Scientist: How does a binder grip a helical surface where leucine and tyrosine, which favour burial, lie among charged and polar side chains, which favour water?

Colleague: That is the problem at this site on a NIPSNAP domain-containing protein from Paenibacillus, and our candidate is a 92-residue minibinder. All structures and outcomes here are computed, with no experiment behind them.

Scientist: The target sequence is MCKVFVEYTIDQENRLTYLYYMQKIIKQTGLELFEGTDQPGLFIEIWSDVNYTDYESMKIERLNPIKGSVWESFEDMILGGLSKLHIWHFSNPHTE

The starting binder, our first parent sequence, is SELSLDELERALERAKSEEELRAIIREAMRYIKRFLRESEDELQKEALRSLAELLAKARSIEEARRVLRGVIRMLKIIEKDIEEERRRRRRQ

The two are predicted to dock like this:
């Protein structure tokens, strides 16, 4: 079982715009979204059932979004830009 | 509204006085109320209500300017979404 975690901080002035985009994406994909209890503006996306090959494509897309992509606006919304977006792939330790 | 959202955004960047900011807030509120009537999407309506609450809670001129910038940006996004929905329905 595999999951992808995506972490970034959203600039406070962009919070409503960010949540509007993300709520639409959540509805279409079923990803889980969380905000840091002690770190307001810090968000973690959790994507289930993403194999490593798809994760590699996702990483490229998230860090280098093309024009017209749903991710295009993230450079401007993330505090410090996309260089502060972190993404990891995790798998179940007990199945190996 | 007389001003487009692009014109309202430019007016915000040029605004220097509290009176100018209040005028921009009134225009933004007119857009919010119009889009609440036009929207058939509950997610859009929730976003619009949140924008109205943010405008009402701003306490300083710098906070108001920052809030307005975000509100106008969001209204431009919602306007585009509403226009796209209309186009899709007319093409069917």
């Amino acid at each position: 079982m595999c999951k992808v975690f995506v972490e970034y901080t959203i600039d406070q002035e962009n919070r409503l715009t960010y949540l509007y985009y993300m709520q639409k994406i959540i509805k279409q994909t079923g990803l889980e979204l969380f905000e840091g209890t002690d770190q307001p503006g810090l968000f973690i996306e959790i994507w289930s059932d993403v194999n490593y090959t798809d994760y590699e494509s996702m990483k490229i897309e998230r860090l280098n979004p093309i024009k017209g992509s749903v991710w295009e606006s993230f450079e401007d919304m993330i505090l410090g830009g996309l260089s502060k977006l972190h993404i990891w792939h995790f798998s179940n330790p007990h199945t190996e | 509204s007389e001003l487009s959202l692009d014109e309202l955004e430019r007016a915000l960047e040029r605004a220097k006085s509290e009176e100018e900011l209040r005028a921009i807030i009134r225009e933004a509120m007119r857009y919010i109320k119009r889009f609440l009537r036009e929207s058939e999407d509950e997610l859009q309506k929730e976003a619009l209500r949140s924008l109205a609450e943010l405008l009402a809670k701003a306490r300083s001129i710098e906070e108001a300017r920052r809030v307005l910038r975000g509100v106008i940006r969001m209204l431009k996004i919602i306007e585009k979404d509403i226009e796209e929905e209309r186009r899709r329905r007319r093409r069917q």

What touches what?

Colleague: The site spans target Q12 to K27, and every higher number we discuss is the binder's. On binder helix 3, L43 meets Q23, Q44 and A47 meet Y20, and L54 meets L16. On helix 4, M74, I77 and I78 gather around Y20, while R73 and D81 form salt bridges with E13 and K24.

Scientist: Does Q44D/I78T favour or disfavour binding?

Colleague: It is predicted to disfavour it. In the parent sequence, both residues lie against target Y20, and Q44 also hydrogen-bonds to it. The mutant has no reliable placement, so its contacts are unknown, and the effects of the two mutations cannot be separated.

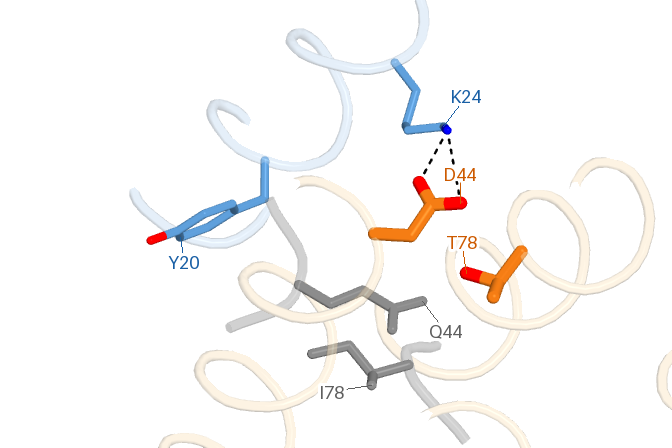
Q44D/I78T near target Y20 and K24, with old side chains gray, new ones orange and target residues blue. Here and below, any dashes link polar atoms that lie close in one sampled model; a bond that most other predictions lack is treated as absent in the text.

Scientist: Which binds more strongly, M74Y/D81I or the parent sequence?

Colleague: The parent sequence, by prediction. M74 touches target T17 and Y20, while D81 hydrogen-bonds to Y20 and pairs with K24. Isoleucine can make neither polar interaction, and tyrosine adds bulk, but the mutant's position is too uncertain to say which matters.

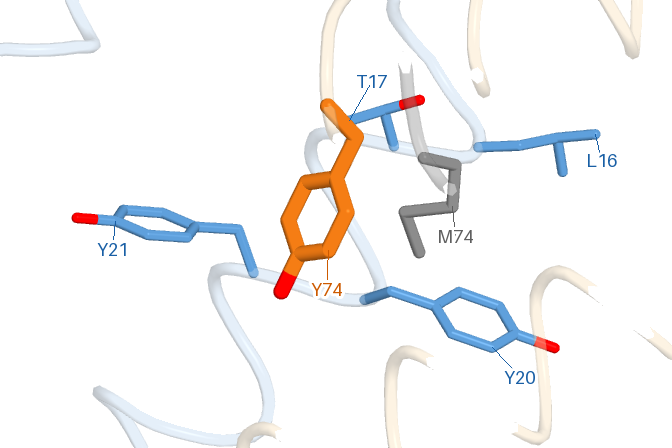
M74Y with target L16, T17, Y20 and Y21.

Scientist: Does Q44D alone raise, lower or preserve binding?

Colleague: It lowers predicted binding, again leaving no dependable complex. Aspartate is shorter than glutamine and charged, so it may be unable to reproduce the packing and hydrogen bond with target Y20.

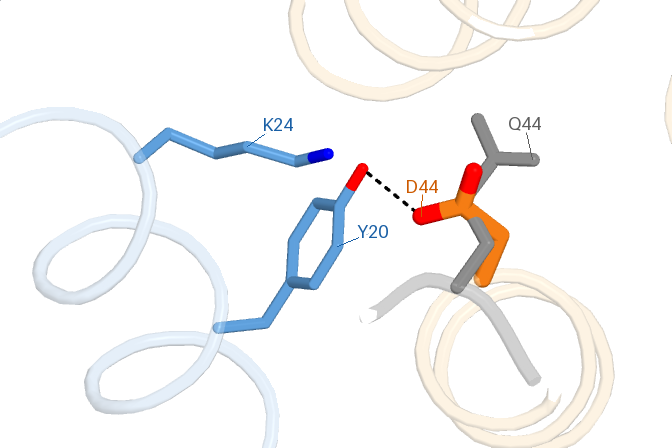
Q44D beside target Y20 and K24.

Scientist: Is M74F a worse binder than the parent sequence?

Colleague: Yes, it is expected to bind worse, and its orientation is unresolved. Both mutants with a ring here fare poorly, suggesting that the space by target T17 and Y20 accepts flexible methionine more readily than a rigid aromatic.

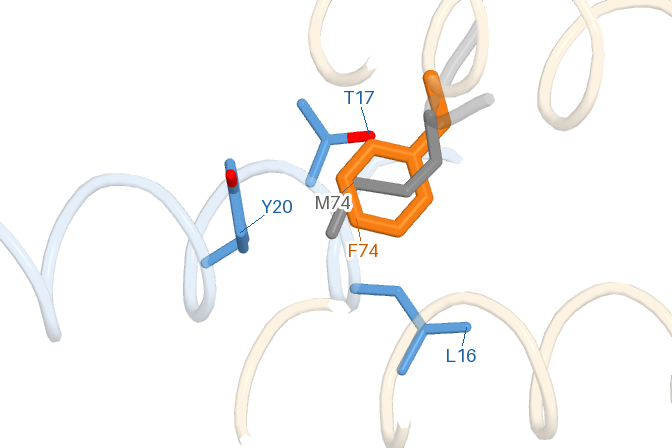
M74F with target L16, T17 and Y20.

Scientist: What does L43N/L51Y do for binding?

Colleague: The prediction is unfavourable. On helix 3, L43 rests on target Q23 and L51 only grazes L16. Either lost hydrophobic surface at 43 or added bulk at 51 could be responsible; the mutant has no trustworthy arrangement to inspect.

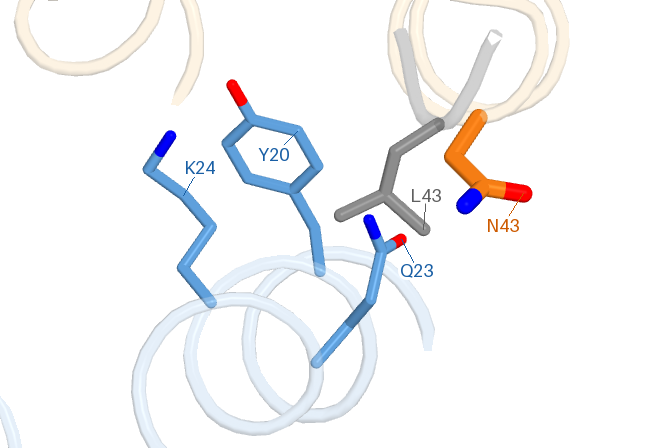
L43N near target Y20, Q23 and K24.

Scientist: How does L43I rank against the parent sequence?

Colleague: The mutant appears stronger in the model. Leucine packs against target Q23, whereas isoleucine also reaches Y20 and K24. Branching nearer the backbone probably positions the same hydrocarbon better against the ring and the lysine's nonpolar stem. L43I joins the parent sequence.

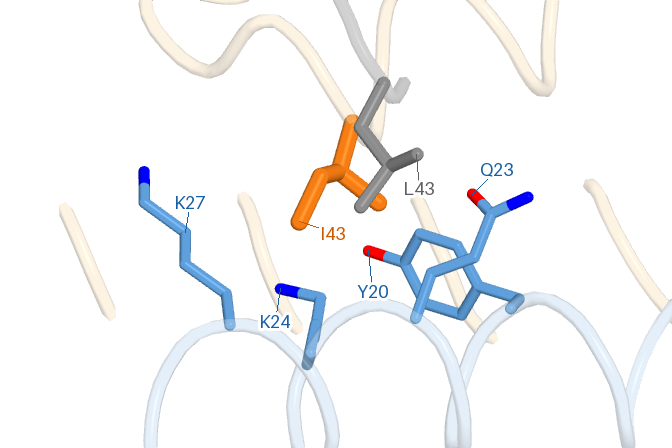
L43I with target Y20, Q23, K24 and K27.

Scientist: Which way does M74L move binding?

Colleague: It raises predicted binding greatly. Methionine contacts target T17 and Y20; leucine contacts L16 and Y20. Binder L51 now meets L16 too, and R69 forms a salt bridge with E13, although D81 stops packing against Y20. Compact leucine may nest between the hydrophobic side chains better than methionine or a ring. M74L is carried forward with L43I.

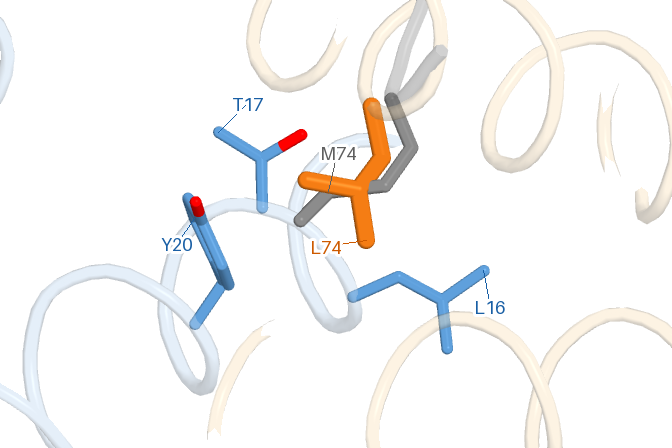
M74L among target L16, T17 and Y20.

Scientist: Is the binder worse after G70V/I77E?

Colleague: Yes, the model has it binding worse. On helix 4, G70 just brushes target E13 and L16, while valine packs on E13. Glutamate at 77 touches and hydrogen-bonds to Y21 but gives up isoleucine's contacts with T17 and Y20. Despite some new packing elsewhere, L51 and L54 leave L16, and Q44 loses its hydrogen bond. Either mutation could contribute.

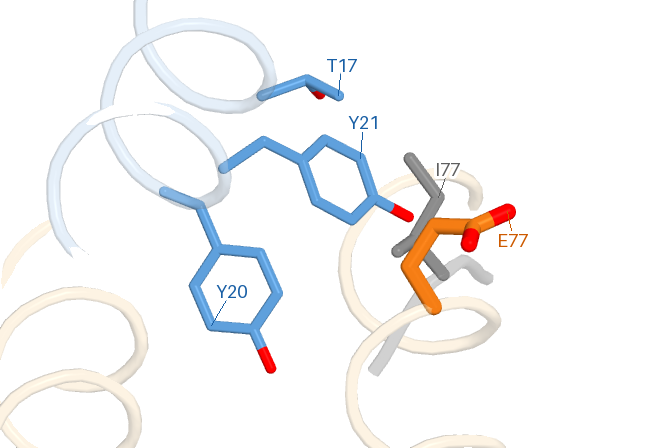
I77E with target T17, Y20 and Y21.

Scientist: Does I43F/L54F favour binding?

Colleague: It strongly disfavours predicted binding. F43 keeps target Q23 and K24 but loses Y20, while F54 meets L16 as leucine does. R73 and L74 even gain packing. The rings may fit awkwardly, but the contacts hardly explain so large a drop.

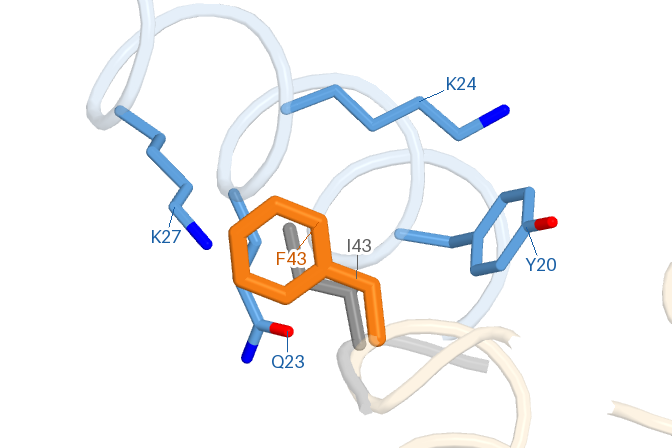
I43F beside target Y20, Q23, K24 and K27.

Scientist: Which is stronger, I77L or the parent sequence?

Colleague: The parent sequence is expected to bind more strongly. Leucine retains target Y20 and Y21 but misses T17. Since the two side chains are isomers, shape probably matters here as well as hydrophobicity.

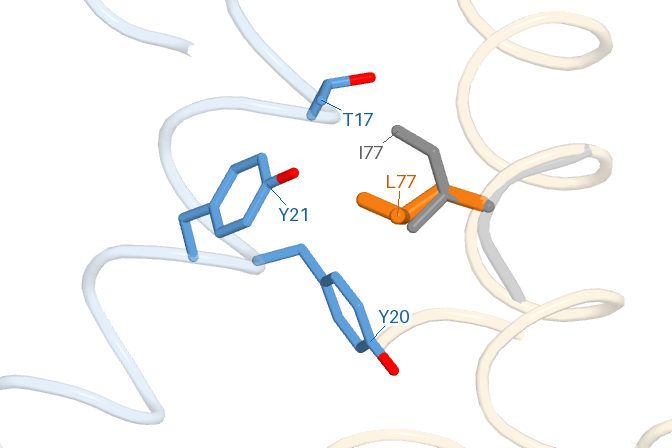
I77L against target T17, Y20 and Y21.

Scientist: Does I77D raise or lower binding?

Colleague: It lowers it sharply in the prediction. Aspartate hydrogen-bonds to target Y21, but all of isoleucine's packing disappears, and binder A47 comes away from Y20. That bond seems poor compensation for uncovering the tyrosines and putting a charge beside them.

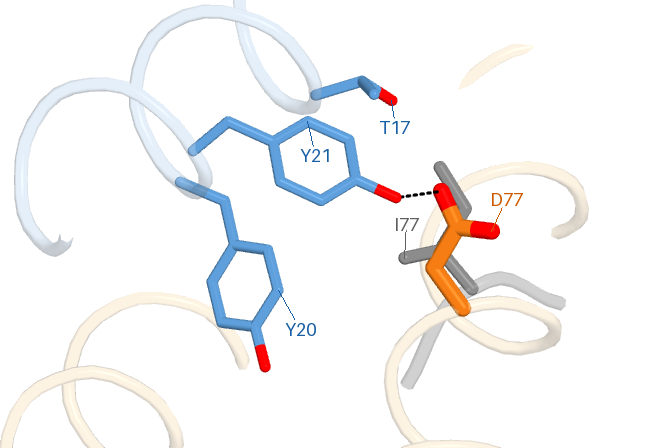
I77D near target T17, Y20 and Y21.

Scientist: Does R73I/I78M make a worse binder?

Colleague: Yes, a far worse one by prediction, with no credible docking geometry. Isoleucine cannot supply R73's salt bridge to target E13 or its hydrogen bond to N14, and methionine changes the shape that I78 presents to Y20. Neither mutation can be singled out.

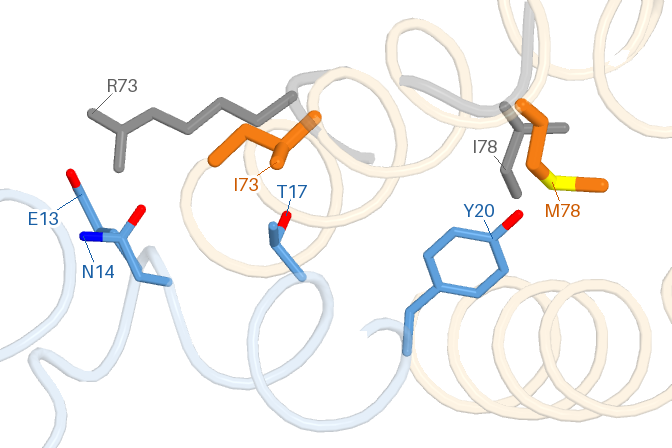
R73I/I78M laid onto the parent sequence's pose, with target E13, N14, T17 and Y20.

Scientist: Is Q44E/I77D favourable for binding?

Colleague: It is predicted to be unfavourable. E44 still touches target Y20 but lacks glutamine's hydrogen bond, and D77 again trades packing for a bond to Y21. S50 and L74 gain contacts, while L51 and L54 lose L16 and R69 loses its salt bridge. Why the decline is milder than with I77D alone is unclear.

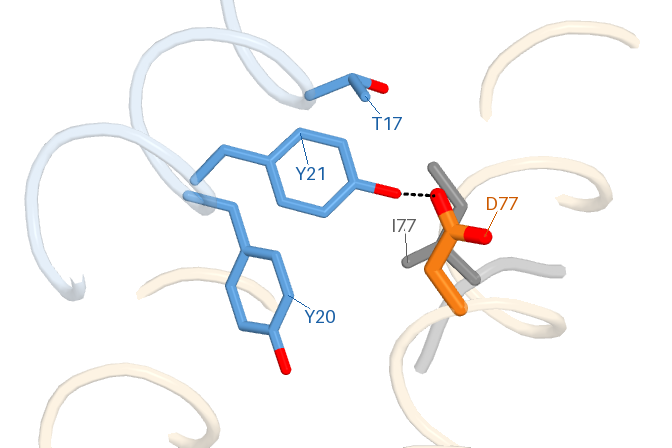
I77D in the double mutant, with target T17, Y20 and Y21.

Scientist: Where does G70Q/R73Y rank against the parent sequence?

Colleague: The mutant comes out stronger in the prediction. Where glycine scarcely reaches, glutamine packs against target E13 and L16 and hydrogen-bonds to the L16 backbone. Y73 gives up arginine's links to E13 and N14 and lies on T17. R69's salt bridge and I77's contact with T17 also go, but S50 gains packing on L16, L74 on T17 and D81 on Y20. Closer packing may outweigh salt bridges that compete with water. The gain belongs to the pair, and both mutations are kept.

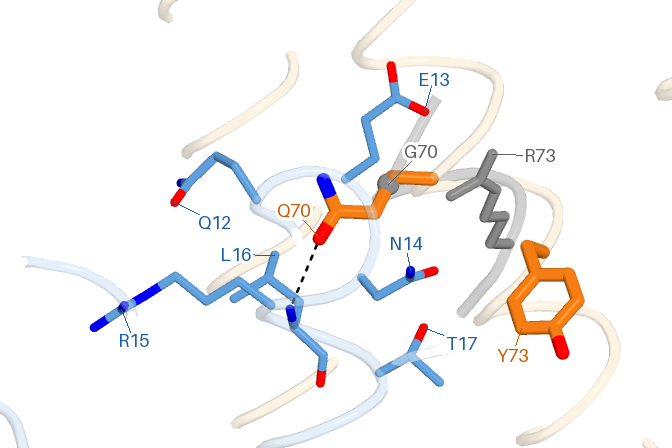
G70Q/R73Y along target Q12, E13, N14, R15, L16 and T17.

Scientist: What happens to binding with I78V?

Colleague: Predicted binding falls. Valine still touches target Y20, so no partner is lost, but with one carbon fewer it probably covers the ring less fully.

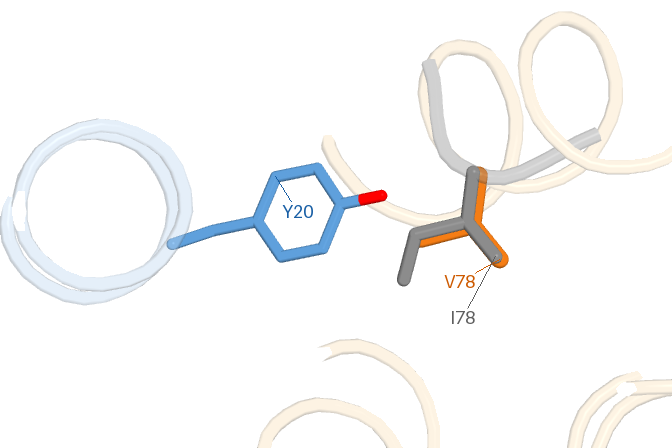
I78V next to target Y20.

Scientist: Is S50R worse than the parent sequence?

Colleague: Yes, it is modelled as binding worse. Serine on helix 3 sits against target L16, whereas arginine makes only glancing contact. A long, charged side chain seems ill suited to that hydrophobic neighbour.

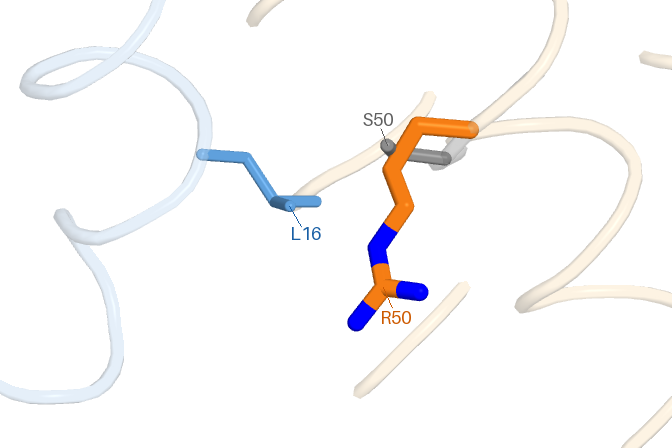
S50R beside target L16.

Scientist: So which design is best overall?

Colleague: L43I/G70Q/R73Y/M74L, which has a confidently modelled interface and is predicted to bind far better than the start. Its sequence is SELSLDELERALERAKSEEELRAIIREAMRYIKRFLRESEDEIQKEALRSLAELLAKARSIEEARRVLRQVIYLLKIIEKDIEEERRRRRRQ

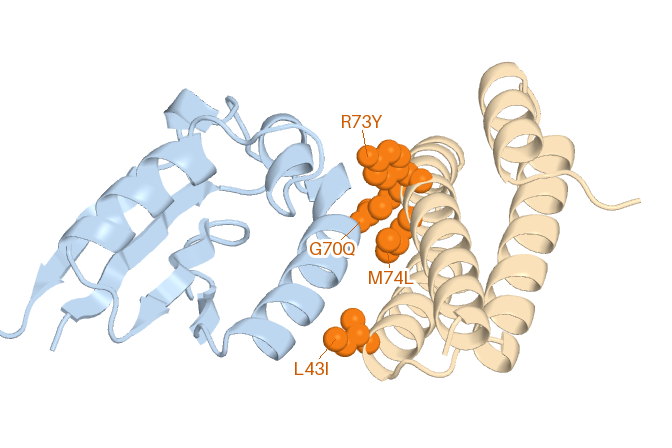
The final complex, with the target pale blue, the binder pale orange and side chains that differ from the start as orange spheres.

Scientist: What does this target want from a binder?

Colleague: The predictions favour closely fitted aliphatic side chains around target Y20 and L16. Binder L74 spans both, I43, I77 and I78 surround Y20 alongside small A47, and S50 and L54 meet L16. Polar groups belong where they have partners: Q44 bonding to Y20, and D81 to Y20 and K24. Q70 and Y73 are favoured together, covering E13, L16 and T17.

The predictions argue against rings at binder position 74, acids at 44 or 77, arginine at 50, and phenylalanines at 43 and 54 together. Even conservative swaps need care: the model prefers isoleucine to leucine at 43 and 77, and to valine at 78.